# Reading a Nanobody Interface, One Mutation at a Time

The surface this binder covers is a mostly helical patch with a greasy middle and charged residues around it. It belongs to a DUF4180 domain-containing protein from *Sphingobacterium thalpophilum*, and the binder is a nanobody. Every structure and every outcome below is computed from modelled interfaces; nothing here was measured at the bench.

Target sequence: MKIDILKLNDEHIAEVSGDGILLKDLEDGLQIMADCGGVQAYKAILYQENISPDFFELKTRLAGDILQKYTLYDFDIAIVGDFERYNSKSLNDFIFESNKRKKINFVATRDEAIRKLTRS

Starting nanobody, the first template: QVQLVESGGGLVQPGGSLRLSCAASRSISILDIVGWYRQAPGKERESVASHLLFGREKYADSVKGRFTISRDNAKNTVYLQMNSLKPEDTAVYYCTTDEFRSTEFSWGQGTQVTVSS

Co-folded model of the target and the binder:
Amino acid sequence: MKIDILKLNDEHIAEVSGDGILLKDLEDGLQIMADCGGVQAYKAILYQENISPDFFELKTRLAGDILQKYTLYDFDIAIVGDFERYNSKSLNDFIFESNKRKKINFVATRDEAIRKLTRS
Amino acid sequence: QVQLVESGGGLVQPGGSLRLSCAASRSISILDIVGWYRQAPGKERESVASHLLFGREKYADSVKGRFTISRDNAKNTVYLQMNSLKPEDTAVYYCTTDEFRSTEFSWGQGTQVTVSS
């Protein structure tokens, strides 16, 4: 797992990347938050290719459990990927509502991720 | 299960100060949240001040500059220093904690703060 720090307008945003799946369970989600916090980043960019498909399967509760912890710890993320390929009404509704609440943001580009994480 | 016991509440005039204490039954990790919520009559509980991950401090806008959270790890104790108190700060104040790798949130029994002439 690689963490690159973006310093924008006194914001520290962690760009998290690597080979393969970096987030496959709640423990990985907690560890990502801890590693980012250890370098004073409380906002992160994640990439869909580094996230287990289980995250996008709502019955696993993985997304819900991570959202609960990230909200409690005031940790904001943006996930860069292609979310129009999903054919699930419940997932699409979750993505729509998550983007309104601004704790887990689903975006198409890195530039949009930066904009979502630096708006306030 | 961590036990949390608050103390230091009371009656104080506007502009006054109080220091709340919260004794924890065991040490609280730097990864854990520890903080203070309050609940005024007829209102929902609201977060007041917290130490988040690695001791990052967060305050409600209504208390910024007036309240300060601190901790003494040797005594497993968390403090809330409340200065320039206003009648709208009147509430029951609860000490709270979240264990980083747990899904359970702990509460104390609360201590009453009343700001009145």

On the target, L30, M33, A34, L72 and Y73 offer nonpolar or aromatic surface, and G37 and G38 leave a stretch with almost no side chain. E27 and D74 carry negative charge, K69 positive. Y42 and D74 sit in loops; the rest of the patch is helical. The binder reaches it with its three variable loops, CDR1, CDR2 and CDR3. Each round changes one binder residue in the template, the best design so far.

## 1. I33T

I33, in the binder's CDR1, rests its nonpolar side chain against target L72 and Y73. Threonine is smaller and carries a hydroxyl. True or false: the I33T variant is predicted to outperform the template in binding the target?

False; it is predicted to underperform, and the template stays. T33 still touches Y73 and gains a backbone hydrogen bond to it, but contact with L72 is gone. The likely reason is lost nonpolar contact, which the new hydrogen bond doesn't seem to repay.

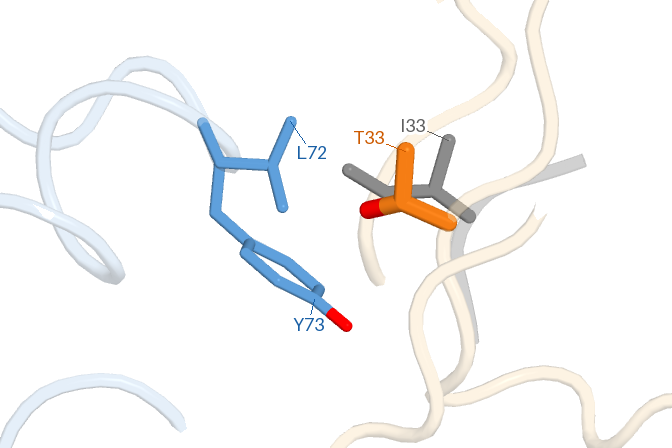
Close-up of I33T with target residues L72 and Y73; the old side chain is gray, the new one orange and the target's residues blue. Dashes in these pictures mark polar contacts in a single prediction; the text goes by what most predictions agree on, which may be fewer bonds.

## 2. R56F

R56, in CDR2, lies against target Y42 and D74. Its positive side chain forms a salt bridge with D74 and a hydrogen bond to that residue's backbone. Does R56F, which trades charge for an aromatic ring, reduce predicted binding?

Yes, by a large margin, so the template is unchanged. The model can't place the variant reliably, so there are no new contacts to read. Losing the charge that answers D74 is a plausible cause.

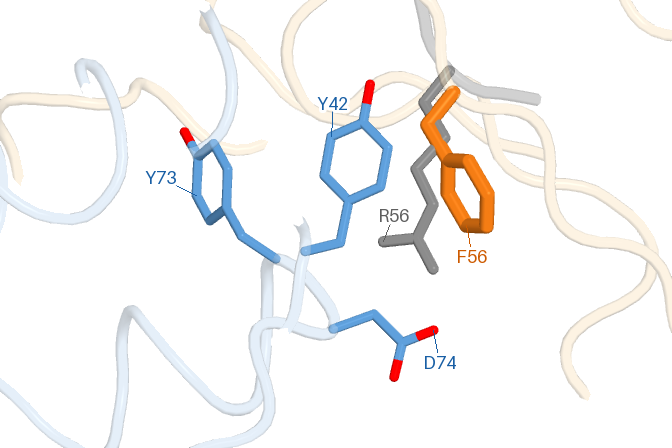
Close-up of R56F with target residues Y42, Y73 and D74.

## 3. S102G

S102, in CDR3, meets target K69 through a backbone hydrogen bond; its side chain has no listed contact. Glycine removes that side chain altogether. With S102G, is the binder predicted to become less sticky toward the target?

No, it is predicted to be stickier, and S102G joins the template. G102 keeps the backbone hydrogen bond to K69, while neighboring R101 now also packs against target E27. The serine side chain was probably dispensable here, though the contacts only partly explain the gain.

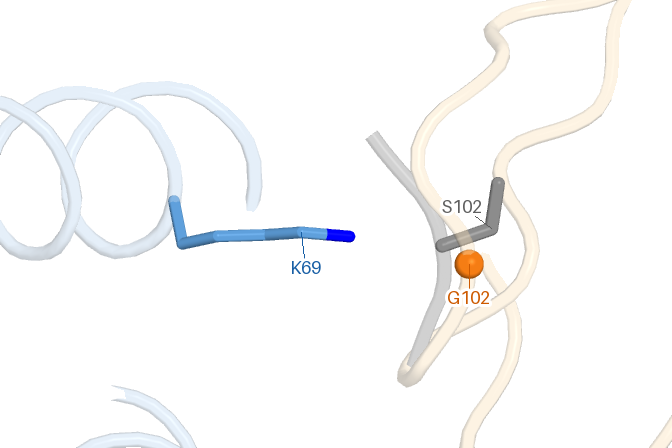
Close-up of S102G with target residue K69.

## 4. R56V

Back to R56, which still touches Y42 and pairs with D74 by salt bridge and backbone-directed hydrogen bond. Valine is small, nonpolar and uncharged. True or false: the R56V variant is expected to beat the template?

False; it is expected to bind less well, though the drop isn't as large as with phenylalanine. The template stands. V56 keeps its contact with Y42 but has nothing to offer D74's charge. Nearby, L52 picks up contact with D74 while F54 loses A34. As with R56F, the missing positive charge is the likeliest problem.

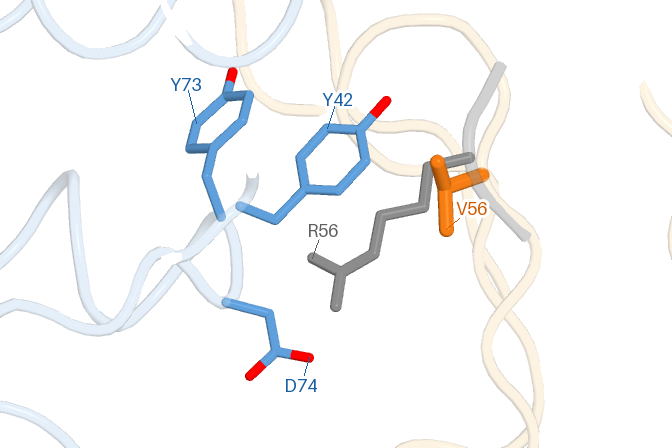
Close-up of R56V with target residues Y42, Y73 and D74.

## 5. D98E

D98, in CDR3, forms a salt bridge with target K69, touches L72 and Y73, and hydrogen-bonds to Y73 through both backbone and side chain. Glutamate keeps the charge on a longer arm. Does D98E reduce predicted binding?

No, predicted binding holds about level, and the template is kept. E98 retains the salt bridge but gives up its contacts with L72 and Y73, and F100 loses a backbone hydrogen bond to Y73. In exchange, L31 gains a backbone hydrogen bond to Y73 and L52 packs there. These gains and losses may roughly cancel.

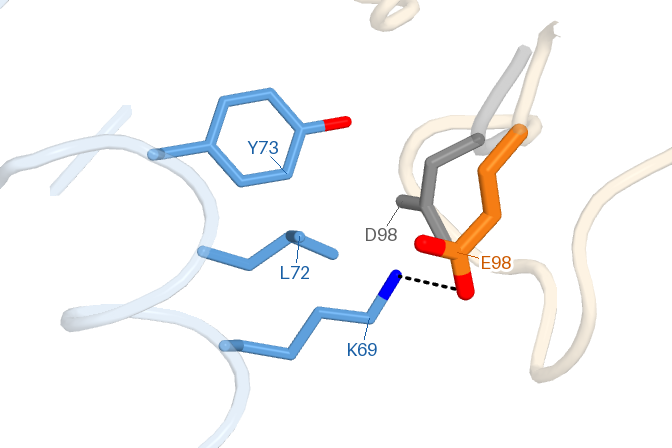
Close-up of D98E with target residues K69, L72 and Y73.

## 6. L31Q

L31, in CDR1, only grazes target Y73. Glutamine is similar in size but polar. If you had to say, would L31Q make the binder less sticky in the model?

Yes, much less sticky, so the template remains. Q31 makes only glancing contact with A34 and Y73, and L53 in CDR2 loses its packing on Y73. Placing a polar group beside nonpolar surface may contribute, but such slight contacts don't account for so large a drop.

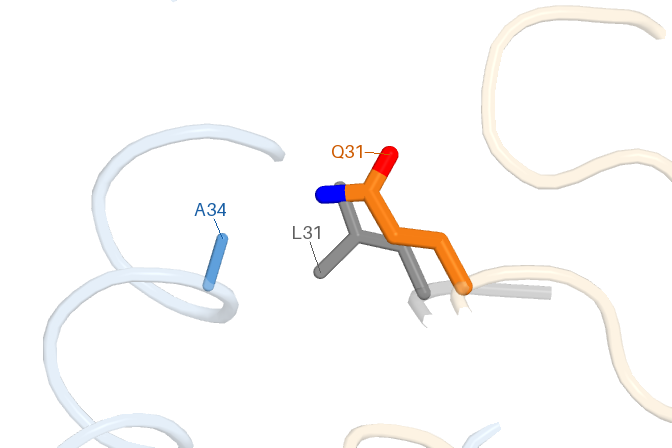
Close-up of L31Q with target residue A34.

## 7. D32E

Next door in CDR1, D32 also has just a marginal contact with target Y73. Glutamate preserves its charge and adds length. True or false: D32E is predicted to outperform the template?

False; it is predicted to fall far short, and the template carries on. E32 touches Y73 as lightly as before, and F100 loses its backbone hydrogen bond to Y73. The charge is the same, so the extra length is the suspect, but the contacts leave the size of the loss unexplained.

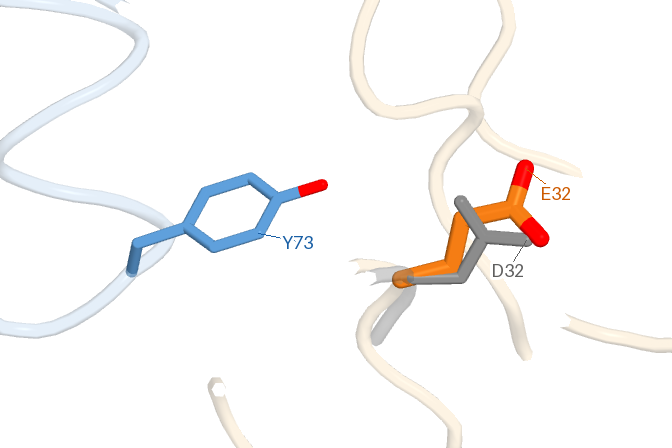
Close-up of D32E with target residue Y73.

## 8. R101Q

R101, in CDR3, packs against target E27, forms a salt bridge with it, and hydrogen-bonds to Q31. Glutamine is polar but neutral. Does R101Q reduce predicted binding?

Yes, heavily; the template is retained. Q101 has lost all of those contacts and merely brushes L30. Binder K58 also ends up near target K103, another positive charge. The lost charge pairing with E27 is the most direct explanation.

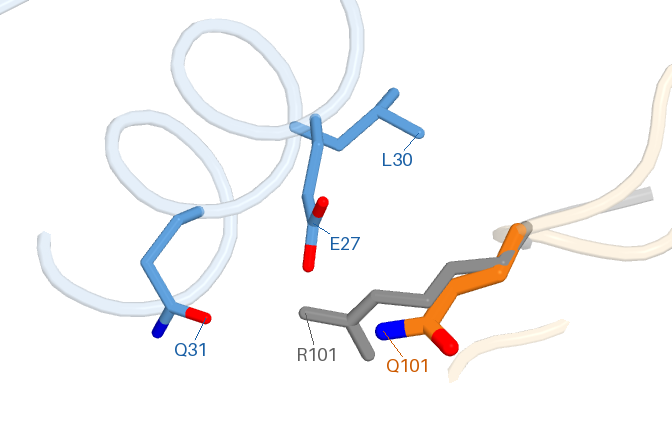
Close-up of R101Q with target residues E27, L30 and Q31.

## 9. L31I

L31, still touching Y73 only lightly, now becomes isoleucine, which is equally nonpolar but branched differently. Would you expect the modelled binder to be less sticky with L31I?

It is, and by a wide margin, so the template doesn't move. I31 contacts Y73 no better than leucine did, while L53 loses its packing on both M33 and Y73. Polarity can't be the reason this time; side-chain shape might be, but the direct contacts don't settle it.

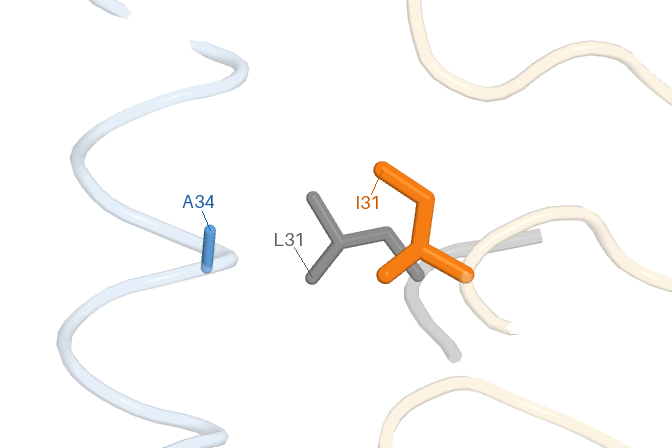
Close-up of L31I with target residue A34.

## 10. F54Y

F54, in CDR2, lays its aromatic ring against target A34, G37 and G38. Tyrosine keeps the ring and adds a hydroxyl. True or false: the F54Y variant is predicted to outperform the template?

True; it is predicted to bind better, and F54Y joins S102G in the template. Y54 keeps all three contacts and adds a side-chain hydrogen bond to the backbone of A34. That extra bond, won without giving up the ring, is the likely source of the gain.

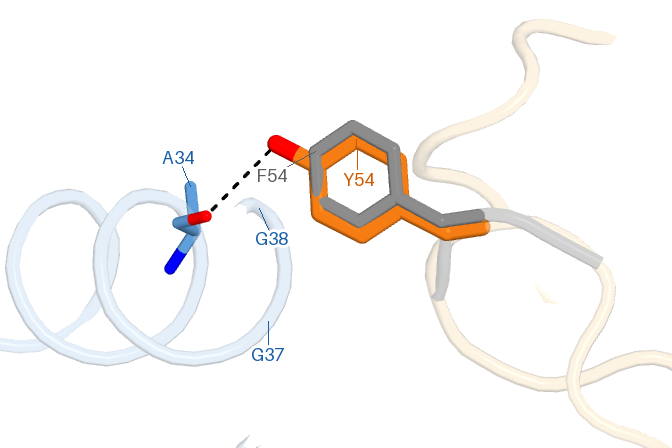
Close-up of F54Y with target residues A34, G37 and G38.

## 11. L53P

L53, in CDR2, packs on target M33 and Y73. Proline is also nonpolar, but it is more compact and stiffens the backbone. Does L53P reduce predicted binding?

Yes, it does, and the template holds its place. P53 keeps Y73 but loses M33. Around it, Y54 no longer packs on A34, nor R101 on E27, while L52 gains contact with Y73. Proline's smaller nonpolar reach probably costs contact here.

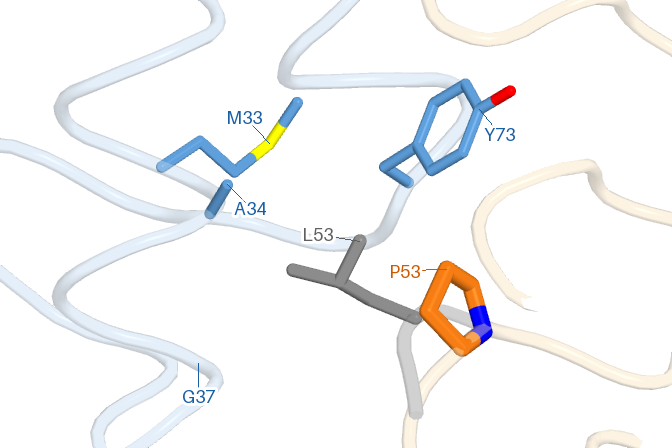
Close-up of L53P with target residues M33, A34, G37 and Y73.

## 12. F100D

F100, in CDR3, sits among target L30, M33, A34 and Y73, with backbone hydrogen bonds to K69 and Y73. Aspartate swaps the large ring for a small negative charge. Is the F100D binder predicted to be less sticky?

Yes, far less, and the template is untouched. No trustworthy placement emerges for the variant, so its contacts can't be compared. A charge is a poor match for such nonpolar surroundings, which probably explains the result.

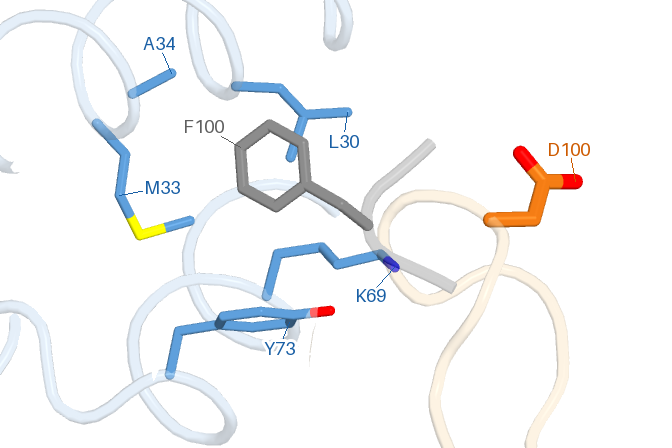
Close-up of F100D, laid onto the earlier design's pose, with target residues L30, M33, A34, K69 and Y73.

## 13. L31W

At L31, with its faint contact to Y73, the mutation is now to tryptophan, a much bulkier aromatic. True or false: L31W is expected to outbind the template?

False; it is expected to do far worse, and the template persists. W31 makes no more of Y73 than leucine did. L52 gains contact with Y73, but Y54 loses its packing on A34, and K58 again nears target K103. Bulk may be disruptive here, though the contacts give only a partial account.

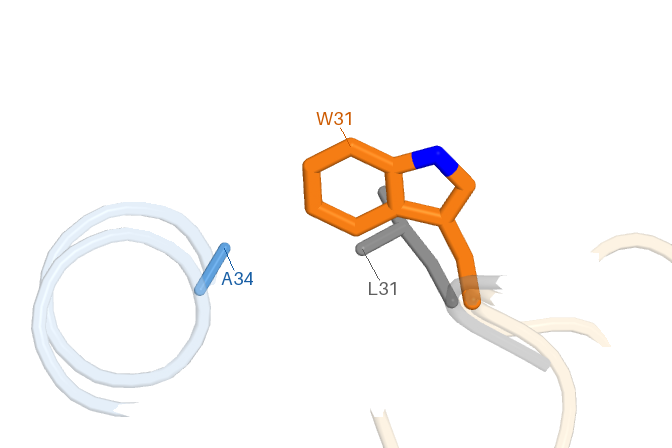
Close-up of L31W with target residue A34.

## 14. Y54S

Y54 now packs on A34, G37 and G38 and hydrogen-bonds to A34's backbone. Serine keeps a hydroxyl but has no ring. Does Y54S reduce predicted binding?

Yes, severely, so the template stays put. S54 holds no steady contact with the target. L52 and L53 pick up Y73 and Y42, but D98 loses side-chain contacts with Y73, and F105 loses L72. A hydroxyl without the ring seems too small to cover this surface.

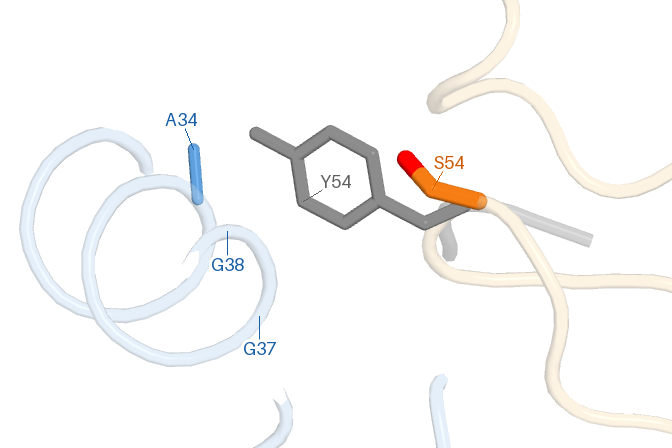
Close-up of Y54S with target residues A34, G37 and G38.

## 15. L52F

L52, in CDR2, skims target L72, Y73 and D74. Phenylalanine offers a larger, aromatic side chain. Does the modelled binder turn less sticky with L52F?

Yes, it does, and the template is kept. F52 gains real packing on Y73, L31 reaches A34 and L53 reaches Y42. However, Y54 loses both its hydrogen bond to and its packing on A34, and K58 no longer packs on D74. The added bulk probably disturbs better-placed neighbors.

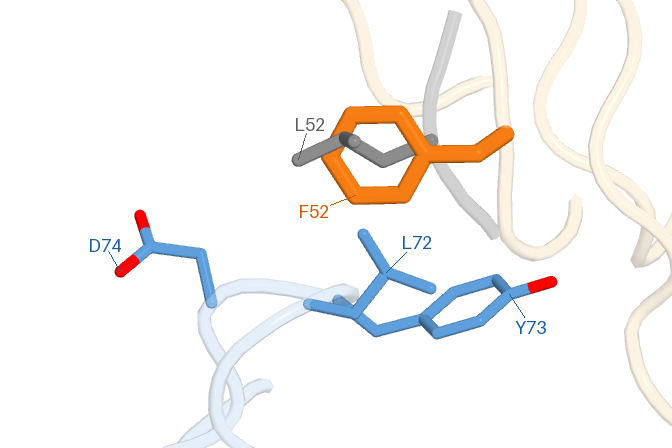
Close-up of L52F with target residues L72, Y73 and D74.

## 16. E99D

E99, in CDR3, contributes a backbone hydrogen bond to target K69. Aspartate has the same charge on a shorter side chain. True or false: E99D is predicted to outperform the template?

False; the two are predicted to tie, and the template is left as it was. D99 keeps the backbone hydrogen bond, while R101 loses its packing on E27. Because the listed contact comes from the backbone, a shorter side chain would matter little.

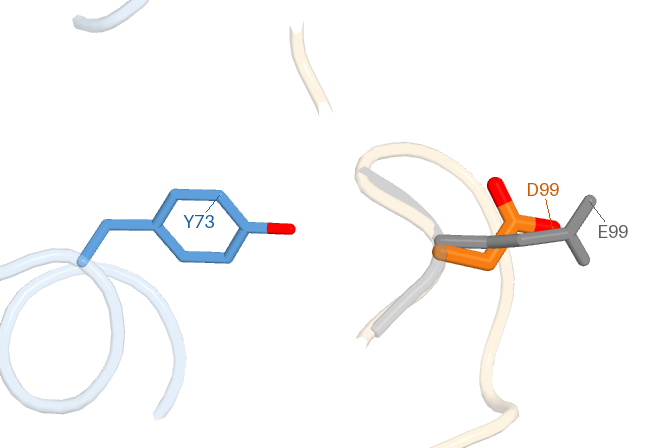
Close-up of E99D with target residue Y73.

## 17. D98L

D98 returns, with its salt bridge to K69, its contacts with L72 and Y73, and its hydrogen bonds to Y73. Leucine is nonpolar and can't replace the charge. Does D98L reduce predicted binding?

No, it increases it, and D98L joins the template. Yet L98 only grazes K69, L72 and Y73, F100 loses a backbone hydrogen bond to Y73, and R101 loses its packing on E27 and its hydrogen bond to Q31. L31 gains a backbone hydrogen bond to Y73, and L53 packs on Y42. A nonpolar side chain may suit the area near L72 and Y73 better than a charge, but the contact list alone wouldn't have foretold this.

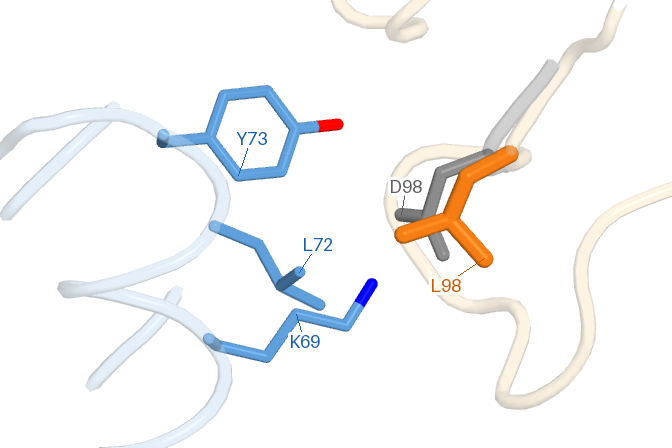
Close-up of D98L with target residues K69, L72 and Y73.

## 18. Y54G

Y54 still covers A34, G37 and G38 and bonds to A34's backbone. Glycine strips the side chain away. Is the Y54G binder predicted to be less sticky?

Yes, dramatically so, and the template remains. G54 barely meets Y42, and L53 loses its packing there. As with serine, the absence of the aromatic ring is the likely cause.

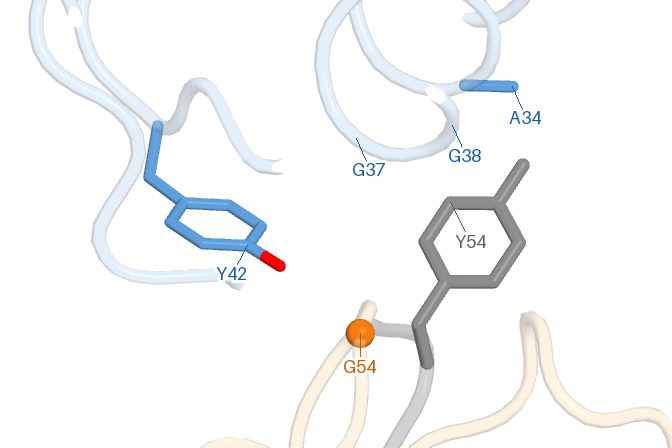
Close-up of Y54G with target residues A34, G37, G38 and Y42.

## 19. K58R

K58, in CDR2, packs on target D74 and forms a salt bridge with it. Arginine is also positive, but larger. True or false: K58R is predicted to outperform the template?

False; it is predicted to do far worse, so the template stands. The variant has no dependable modelled placement. Charge is preserved, so charge alone can't explain the loss; arginine's different size and shape may be the trouble.

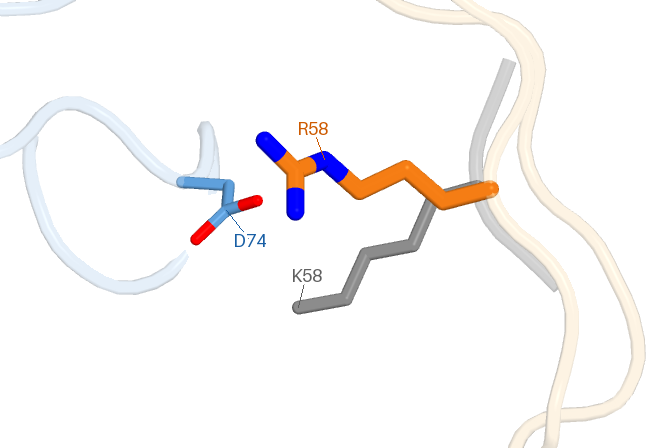
Close-up of K58R, laid onto the earlier design's pose, with target residue D74.

## The design that emerges

The overall best carries S102G, F54Y and D98L, and is predicted to bind far better than the starting nanobody.

Final nanobody: QVQLVESGGGLVQPGGSLRLSCAASRSISILDIVGWYRQAPGKERESVASHLLYGREKYADSVKGRFTISRDNAKNTVYLQMNSLKPEDTAVYYCTTLEFRGTEFSWGQGTQVTVSS

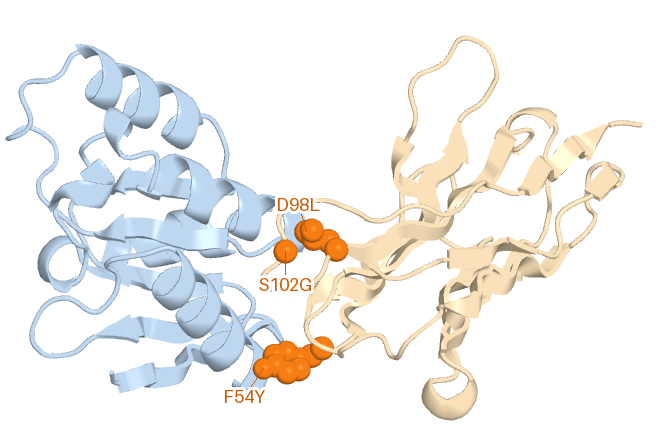
The whole final complex, with the target pale blue, the binder pale orange and the side chains that differ from the start shown as orange spheres.

## What this target wants from a binder

The predictions favor a nonpolar core. F100 belongs among L30, M33, A34 and Y73, where aspartate fares very badly. I33 and L53 support it against L72, M33 and Y73, and threonine or proline there costs predicted binding. Position 54 favors an aromatic ring over A34, G37 and G38, best with tyrosine's hydroxyl; serine and glycine are both poor choices.

Around that core, charge should be matched. R56 answers D74, and neither phenylalanine nor valine replaces it. R101 answers E27, and neutral glutamine falls well short. K58 also pairs with D74, but arginine's failure there suggests that a positive charge isn't sufficient.

Not every charge pair is worth defending, though. At position 98, glutamate ties with aspartate and leucine does better, despite losing the salt bridge to K69. At 99, aspartate serves about as well as glutamate, and at 102 glycine is preferred, with the backbone bond to K69 kept in both cases.

Finally, light contact doesn't mean freedom to change. Glutamine, isoleucine and tryptophan all do far worse than leucine at 31, as does glutamate than aspartate at 32, and phenylalanine at 52 is also worse than leucine. The contacts don't fully say why, so the predictions favor leaving these positions alone.